The target is the PsbP C-terminal domain-containing protein, from bacteria, and the binder is a nanobody.

Target sequence: MKNIILLWPFLLLACSGQSSEQTPETRRSDSSAGSLTWEAPAGWVEESPSSPMRKAQFSLPRAENDTEDGSVVLFHFPGGGSAQANLQRWYGQFKQPDGRSSADVADIKQSTVNGLKQTTVELTGTFLFKQNMMSQNATEKPNFKMLAAVIETNSGPWFVKCVGPEKTVGKWQSSFDEFLATLKM

Starting nanobody sequence: QVQLVETGGGLVQAGGSLRLSCAASGRTSSIGYMAWFRQAPGTEREFVALISRTGGTDYADSVKGRFVISRDNDKNMAYLQMNSLKSEDTAIYYCGAIREDSGYSDDVYDFIDYWGQGTQVTVSS

Predicted starting complex, target first:
């Protein structure tokens, strides 16, 4: 009787879908100067932001045979910024195997979503990863993909950056578009 | 091409206040943001506060309401007023600067273009 009772509570807990009823929660930035809100798509794994500039951070589970997960970060710099300066920084993080510039191969689109101008960037290439500020050389990661966006708001630009192995980012690309569609003030 | 020098560190009792200064020299017209970071022994350098040229600010959650960043663009100075100090605020405090045309990074280590040498703050009980 006692041993069976202990096992049954475990099975009942495993059969209850109490957490499965939760839809993605609406998240907020700070409250002091206009807030951006977002809803994380299903399957995105929320992580604690590693810096105050990162307002949200997620991992994207890797596709079969990829060796690392994708990353999505949402970040904001108060009182400034231009989409063009950030695009140039992002292009500099990628090298093209055929020697073309990343600016020439990037797919850039502009749209308005929920009343906010979005500039989106799609770019594939060799990702130049720097582990810290003391690193003189980047680690080259071939066959990487970036999906990124600049969202222009009354409180300055917000940035969304997704980087990972090409197959992994491709697996999550429709959910990335879904995420961008949830961004509103 | 920009040099940053921190001053104002020292020993202070818990509950006390301290004001750090960061003097920028060189090509200071290129500076868009000034920031403060800190590093306690055995930890990674962590963000404390930043301020734009136009006065926009952001703070780490651990210091909100206690620390105030300010800047004087004419003197090329940034300041960190630290109030209600706690023992966990003990660290080396570093001034950082971000170029106006640098773009923005989500990576703590990648977005600061210039660093100062640091100044020690020690909060005693």
């Amino acid at each position: 009787m006692k041993n069976i009772i202990l096992l049954w509570p475990f099975l009942l807990l495993a059969c209850s879908g109490q957490s499965s009823e939760q839809t993605p929660e609406t998240r907020r930035s700070d409250s002091s100067a206009g807030s951006l809100t977002w809803e994380a798509p299903a399957g995105w794994v929320e992580e604690s932001p590693s810096s105050p500039m990162r307002k949200a951070q997620f991992s994207l589970p890797r596709a079969e045979n990829d060796t690392e997960d994708g990353s999505v970060v949402l970040f904001h710099f108060p009182g400034g910024g231009s989409a063009q300066a950030n695009l140039q920084r992002w292009y500099g993080q990628f090298k093209q195997p055929d020697g073309r510039s990343s600016a020439d191969v990037a797919d850039i689109k502009q749209s308005t979503v929920n009343g906010l101008k979005q500039t989106t960037v799609e770019l594939t290439g060799t990702f130049l990863f720097k582990q810290n500020m003391m690193s003189q050389n980047a680690t080259e990661k071939p066959n990487f993909k970036m999906l990124a966006a600049v969202i222009e708001t009354n409180s300055g630009p917000w940035f969304v950056k997704c980087v990972g192995p090409e197959k992994t980012v491709g697996k999550w690309q429709s959910s990335f578009d879904e995420f961008l569609a949830t961004l509103k003030m | 091409q920009v040099q940053l020098v921190e001053t104002g560190g020292g020993l202070v009792q818990a509950g006390g206040s301290l004001r750090l200064s960061c003097a920028a020299s060189g090509r200071t017209s290129s500076i868009g943001y000034m920031a403060w970071f800190r590093q306690a022994p055995g930890t990674e350098r962590e963000f404390v506060a930043l301020i734009s040229r136009t006065g926009g600010t952001d703070y780490a959650d651990s210091v909100k309401g206690r620390f105030v960043i300010s800047r004087d663009n004419d003197k090329n100075m940034a300041y960190l007023q630290m109030n209600s100090l706690k023992s966990e605020d003990t660290a080396i405090y570093y001034c950082g600067a971000i170029r106006e045309d640098s773009g923005y990074s989500d990576d703590v280590y990648d977005f600061i273009d210039y660093w100062g040498q640091g100044t020690q703050v020690t909060v005693s009980s």

Every structure and binding effect described here was computed by a model, not measured at the bench. Residues are numbered sequentially along each chain, not by an antibody scheme.

Binding by the T54L plus Y104M mutant was predicted to trail that of the working design, which at this point was the starting nanobody. Thr54, in CDR2, had made only loose contact with the target's Gly79. Tyr104, in CDR3, had done far more: its ring packed against the target's Phe77, Gly80, Gly81 and Phe159, its side chain hydrogen-bonded to the backbone of Gly81, and its own backbone hydrogen-bonded to Asn86. The model gave no dependable placement for the mutant, so its new contacts could not be read. Methionine cannot replace tyrosine's side-chain hydrogen bond, which may have contributed, but the two substitutions were not separated. The starting nanobody was kept.

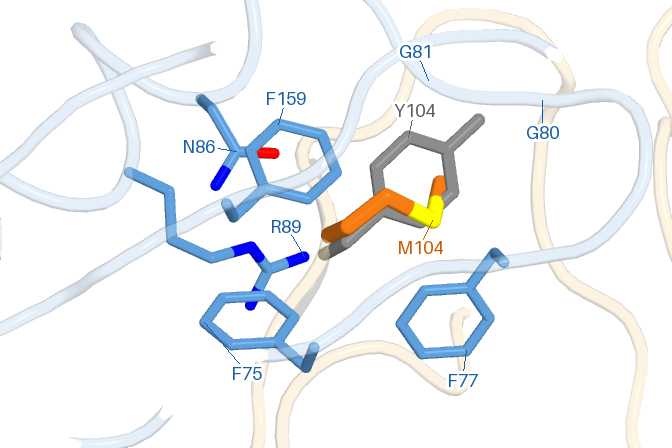
Y104M near the target's Phe77, Gly80, Gly81, Asn86 and Phe159, with the old side chain in gray, the new one in orange and the target's residues in blue. Throughout, dashed lines are the polar contacts of just the one model drawn; the text follows the consensus of the predictions, so the two can differ.

The predicted consequence of D58V plus D110E was stronger binding, by a plain margin. Asp58, in CDR2, had formed a salt bridge with the target's Lys55. Val58 gave that up and packed instead against the target's Pro52, Met53 and Pro78, an apolar group that probably suits an apolar side chain. In CDR3, Asp110 had offered a backbone hydrogen bond to the target's Arg89, whereas Glu110 hydrogen-bonded to Gln93. Elsewhere, the binder's Leu50 lost its packing on Pro78, and Tyr104 lost its side-chain hydrogen bond to Gly81. The share owed to each substitution is unknown. Both were carried forward.

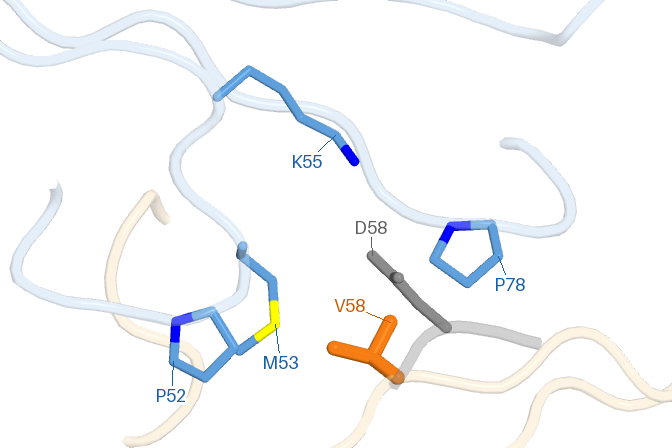
D58V near the target's Pro52, Met53, Lys55 and Pro78.

The predicted binding outlook for S52D plus Y104T was strongly negative. Ser52, in CDR2, had sat loosely near the target's Pro78 and Gly79. Tyr104 was still packed against Phe77 and Gly81, with its backbone hydrogen-bonded to Asn86. No reliable pose emerged for this mutant, so the fate of those contacts is unknown. Threonine is much smaller than tyrosine and has no aromatic ring, so it probably covered less of the target's Phe77, though Asp52 may have contributed too. The working design stayed as it was.

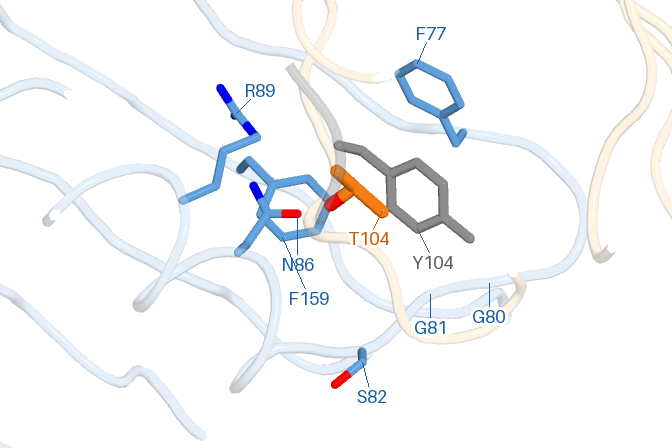
Y104T, laid onto the earlier design's pose, near the target's Phe77, Gly80, Gly81, Asn86 and Phe159.

Binding by the D106P plus F111I mutant was predicted to surpass that of the working design by a large margin. Both positions lie in CDR3. Asp106 had formed salt bridges with the target's Arg54 and Lys161. Pro106 could not, but it kept the packing on Arg54, Val73 and Phe75 and the backbone hydrogen bond to Ser51. Ile111 packed on the target's Phe77 and Arg89, just as Phe111 had. The neighboring Asp107 now formed a salt bridge with Arg54, which probably offset part of the lost charge pairing, and Leu50 regained Pro78. The credit belongs to the pair, and both substitutions entered the working design.

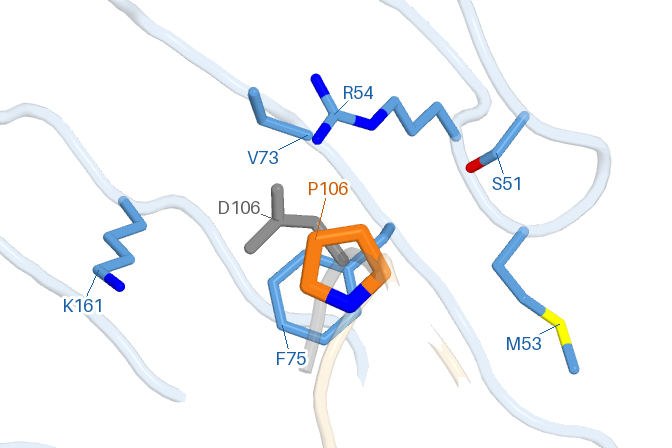
D106P near the target's Ser51, Arg54, Val73, Phe75 and Lys161.

The predicted consequence of Y109H was preserved binding. Tyr109, in CDR3, had packed on the target's Met133 and Met134. His109 held on to Met133 but lost Met134, while the binder's Arg45, in the framework, gained packing on Met133. Histidine is smaller than tyrosine but also aromatic, which may be why it served about as well beside the methionine. With no predicted gain, the substitution was not adopted, and Tyr109 stayed.

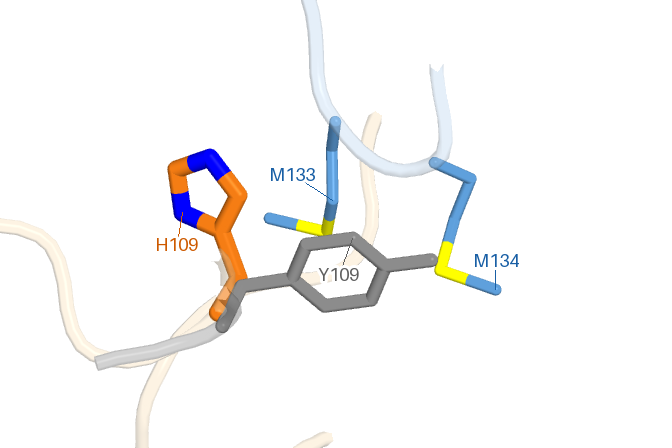
Y109H near the target's Met133 and Met134.

The predicted binding outlook for S105N plus D107R was strongly negative. Ser105, in CDR3, had made only light contact with the target's Phe75, Phe77 and Arg89. Asp107, two residues along, had held the salt bridge with Arg54. The mutant had no trustworthy pose, but charge suggests a reason: an arginine at 107 would repel the target's Arg54 where an aspartate had attracted it. The part played by Asn105 cannot be separated out. Neither substitution was kept.

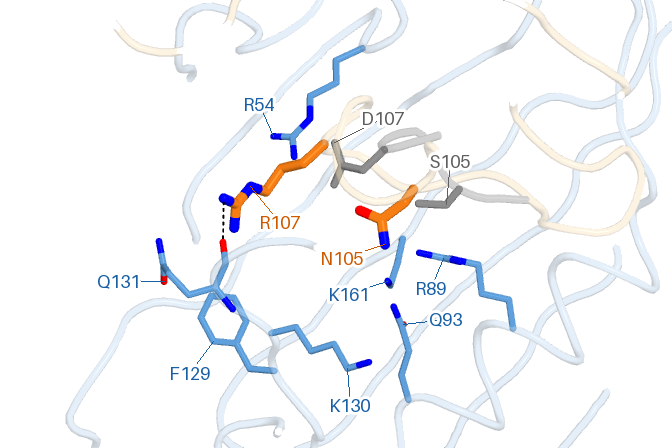
S105N and D107R near the target's Arg54, Arg89, Gln93 and Lys161.

Binding by the G103F plus I111E mutant was predicted to trail that of the working design by a wide margin. Gly103, in CDR3, had only brushed the target's Ala85, Asn86 and Arg89. Phe103 packed on Phe77 and made a backbone hydrogen bond to Asn86, while Glu111 exchanged packing on Phe77 and Arg89 for a salt bridge with Arg89. These look like gains, yet the whole binding pose shifted. The binder's Tyr33 lost Phe77, and Leu50 lost both Met53 and Pro78, although Phe47 gained Met53 and Asp113 gained a salt bridge with Arg89. Placing a charge where an apolar side chain had met Phe77 probably did not help. The working design was unchanged.

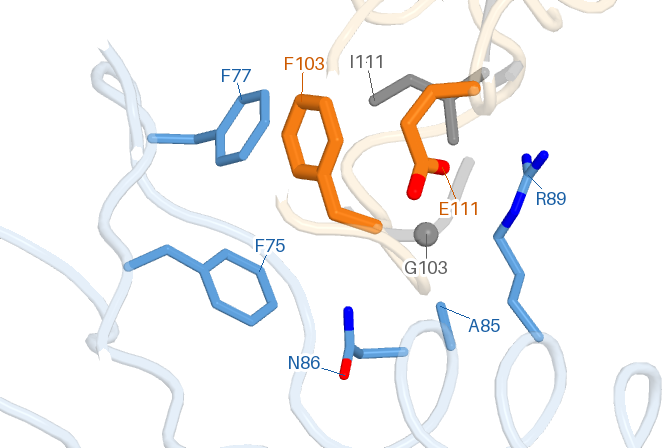
G103F and I111E near the target's Phe77, Ala85, Asn86 and Arg89.

The predicted consequence of L50F plus V58I was weaker binding. Both residues are in CDR2. Leu50 had packed on the target's Met53, Phe77 and Pro78, but Phe50 kept only Phe77. Ile58 reproduced all of Val58's packing on Pro52, Met53 and Pro78. The visible loss therefore lay at position 50, where the bulkier ring may have fitted less well, though the pair was tested only together. Smaller changes, both gains and losses, appeared around Phe47, Tyr104 and Tyr109. Leu50 and Val58 were retained.

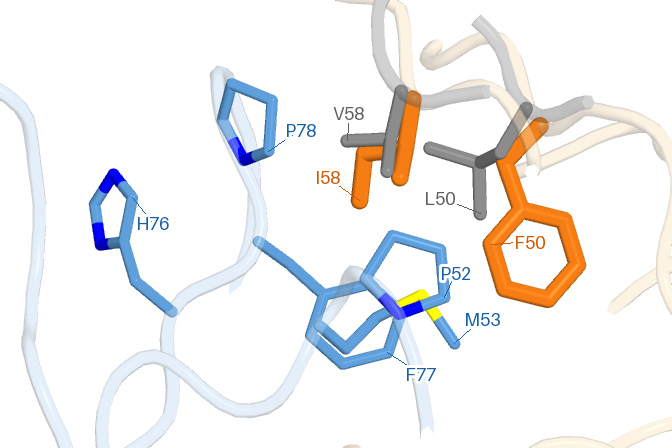
L50F and V58I near the target's Pro52, Met53, Phe77 and Pro78.

The predicted binding outlook for S105G plus P106D was strongly negative. Gly105 touched the target as lightly as Ser105 had. Asp106 restored the salt bridges with the target's Arg54 and Lys161 and still packed on Arg54, Val73 and Phe75, but its backbone hydrogen bond moved from Ser51 to Arg54. Asp107 meanwhile lost its own salt bridge with Arg54. The two aspartates probably competed for one arginine, so the added charge brought less than it seemed to. Pro106 remained in the working design, as did Ser105.

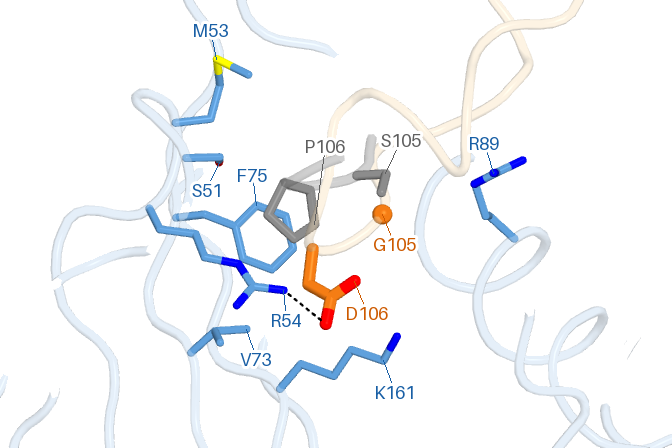
S105G and P106D near the target's Ser51, Arg54, Val73, Phe75 and Lys161.

Binding by the L50Y mutant was predicted to trail that of the working design by a wide margin. This substitution was made alone, so the effect belongs to position 50. Tyr50 still packed on the target's Met53 and Phe77 but lost Pro78, and Tyr109 lost Met134. Tyrosine is larger and more polar than leucine, which probably suits this apolar patch less well. Even so, the lost contacts look modest beside the size of the predicted drop. Leu50 stayed.

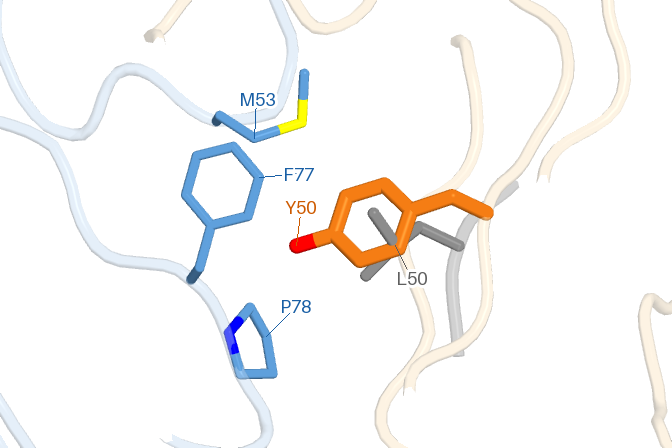
L50Y near the target's Met53, Phe77 and Pro78.

The predicted consequence of D101W plus S105E was much weaker binding. Asp101, in CDR3, had only grazed the target's Ala85, and Trp101 did no more. Glu105, by contrast, gained salt bridges with Arg89 and Lys161, a hydrogen bond to Gln93 and packing on Arg89. Against this, Leu50 lost Pro78, Tyr104 lost its packing on Asn86, and Tyr109 lost Met134, while the binder's Trp115 gained Met133. The contacts do not account for so large a drop. The mutant was set aside.

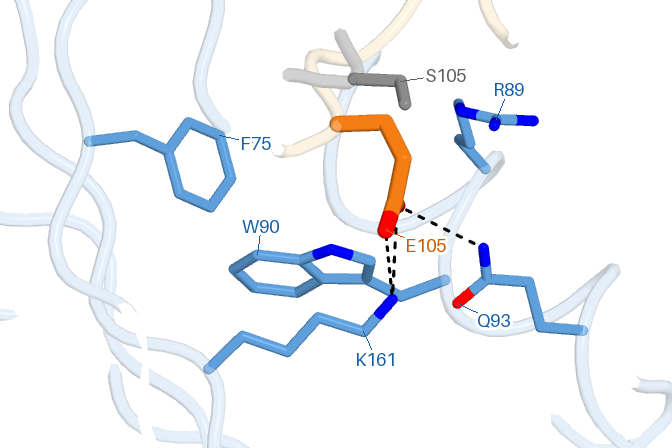
S105E near the target's Phe75, Arg89, Gln93 and Lys161.

The predicted binding outlook for G103L plus E110K was negative, plainly but not drastically so. Leu103 gained packing on the target's Ala85 and Arg89. Glu110 had by now formed a salt bridge with Arg89, and Lys110 had no steady contact with the target at all. Lysine carries the same charge as Arg89, so the loss of that pairing is unsurprising. Leu50 also lost Met53 and Pro78, and Tyr104 lost Gly81. Gly103 and Glu110 were both retained.

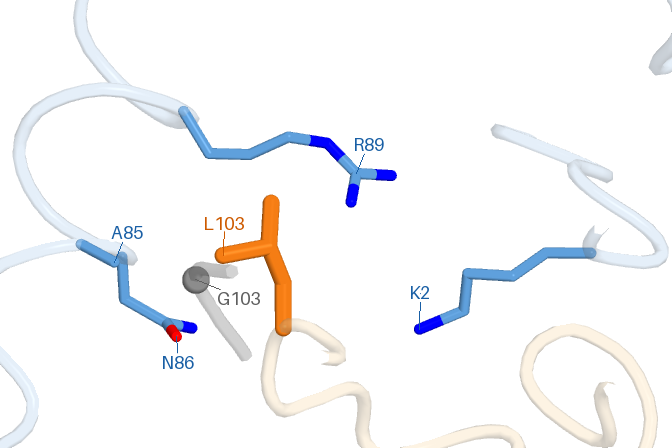
G103L near the target's Ala85, Asn86 and Arg89.

Binding by the S105Y plus E110N mutant was predicted to trail that of the working design by a wide margin. The model settled on no clear pose, so nothing can be said about new contacts. Asparagine is uncharged and could not keep Glu110's salt bridge with the target's Arg89, which probably mattered. Tyr105 is also far bulkier than the serine it replaced, and its share of the effect is unresolved. The working design did not change.

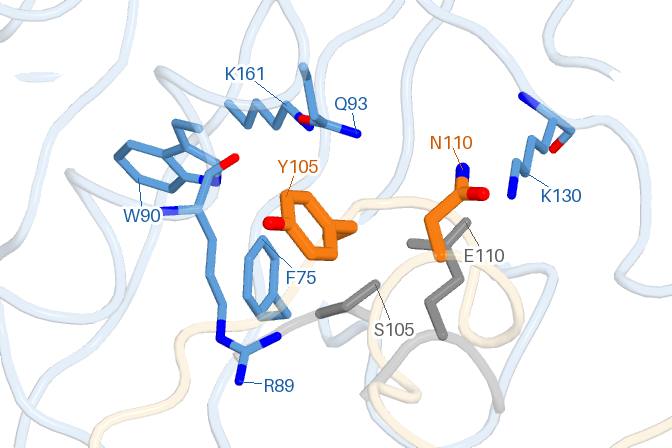
S105Y and E110N near the target's Phe75, Arg89, Gln93 and Lys161.

The predicted consequence of S102L, made alone, was much weaker binding. Ser102, in CDR3, had hydrogen-bonded to the target's Arg89 in the starting nanobody, but in the working design it only skimmed Ala85. Leu102 made a backbone hydrogen bond to Arg89, as did Gly103 beside it. Arg45 gained Met133, and Tyr109 exchanged Met134 for Asn132. The losses were Leu50's packing on Pro78 and Tyr104's on Asn86. Leucine is larger and less polar than serine, but the contacts explain the size of the drop only in part. Ser102 was kept.

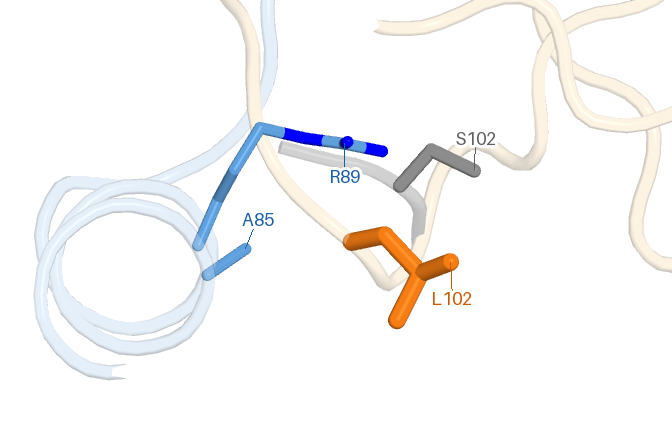
S102L near the target's Ala85 and Arg89.

The predicted binding outlook for D107Y plus Y109G was strongly negative. Asp107 had supplied the salt bridge with the target's Arg54, and Tyr109 had packed on Met133 and Met134. The mutant had no pose firm enough to interpret. Tyrosine lacks the negative charge that paired with Arg54, and glycine has no side chain to cover the methionines, so both changes probably cost something. Their separate shares are unknown. Neither was taken up.

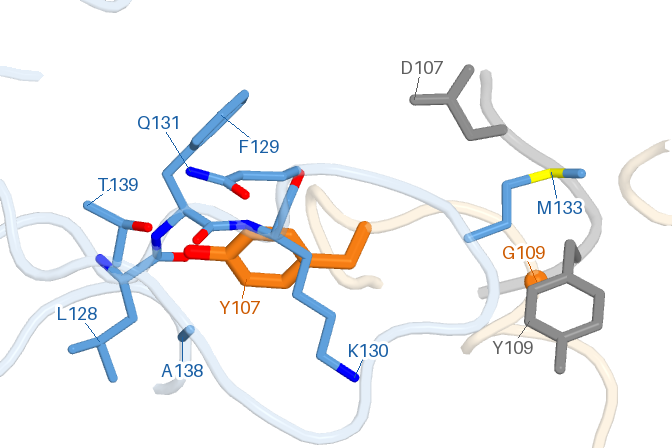
D107Y and Y109G, laid onto the earlier design's pose, near the target's Phe129, Lys130, Gln131 and Met133.

Binding by the Y104L mutant was predicted to surpass that of the working design, by a plain margin. Tyr104 had packed on the target's Phe77, Gly81, Asn86 and Phe159, with side-chain hydrogen bonds to the backbones of Gly80 and Gly81 and backbone hydrogen bonds to Asn86 and Arg89. Leu104 kept only Phe77, Gly81 and the backbone bond to Asn86. Arg45 gained Met133 and Phe47 gained Met53, while Leu50 lost Pro78, Pro106 lost Val73 and Tyr109 lost Met134. An apolar side chain probably suits Phe77, but that is not the whole story, since the equally apolar methionine did worse when paired with T54L in the starting nanobody. Y104L was carried forward.

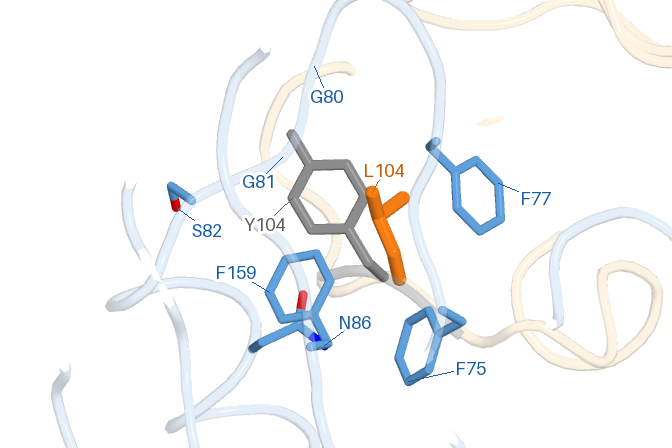
Y104L near the target's Phe77, Gly80, Gly81, Asn86 and Phe159.

This last mutant was the best design overall, predicted to bind far better than the starting nanobody. It carries D58V, Y104L, D106P, D110E and F111I.

Final nanobody sequence: QVQLVETGGGLVQAGGSLRLSCAASGRTSSIGYMAWFRQAPGTEREFVALISRTGGTVYADSVKGRFVISRDNDKNMAYLQMNSLKSEDTAIYYCGAIREDSGLSPDVYEIIDYWGQGTQVTVSS

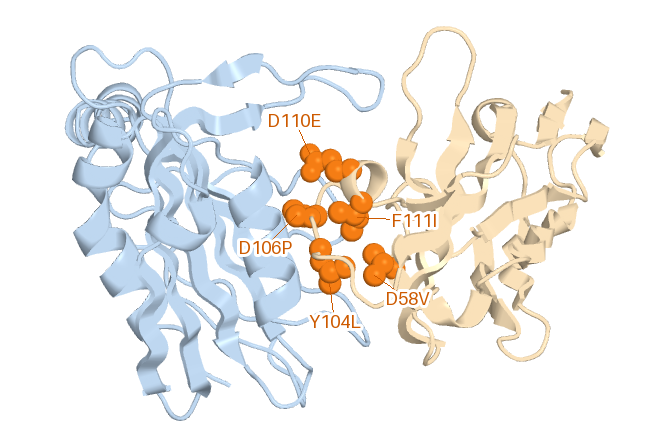
The whole final complex, with the target in pale blue, the nanobody in pale orange and the side chains that differ from the start as orange spheres.

What the predictions favor on this target is an apolar core flanked by a few well-placed charges. Around the target's Pro52, Met53, Phe77 and Pro78, they favor leucine at position 50, where tyrosine alone was costly and phenylalanine did worse in a pair. They favor valine at 58, and isoleucine made the same contacts there. Leucine is favored at 104, while methionine and threonine fared worse in pairs. Isoleucine is favored at 111 over glutamate, again judged only from pairs.

Two target arginines want negative partners: Arg54 met Asp107, and Arg89 met Glu110. Every replacement tried at these two positions after the salt bridges had formed was predicted to weaken binding, though always alongside a second substitution. More charge was not better, however. Proline at 106 was favored over aspartate in both directions tested, each time in a pair, and glutamate at 105 did not pay despite its new salt bridges.

Next to the target's Met133, an aromatic side chain at 109 is favored, with tyrosine and histidine about equal. Small residues are best left at 102, 103 and 105: leucine at 102 was costly on its own, and every change at the other two belonged to a weaker pair. Positions 52, 54 and 101 were changed only within pairs, so their own preferences remain open.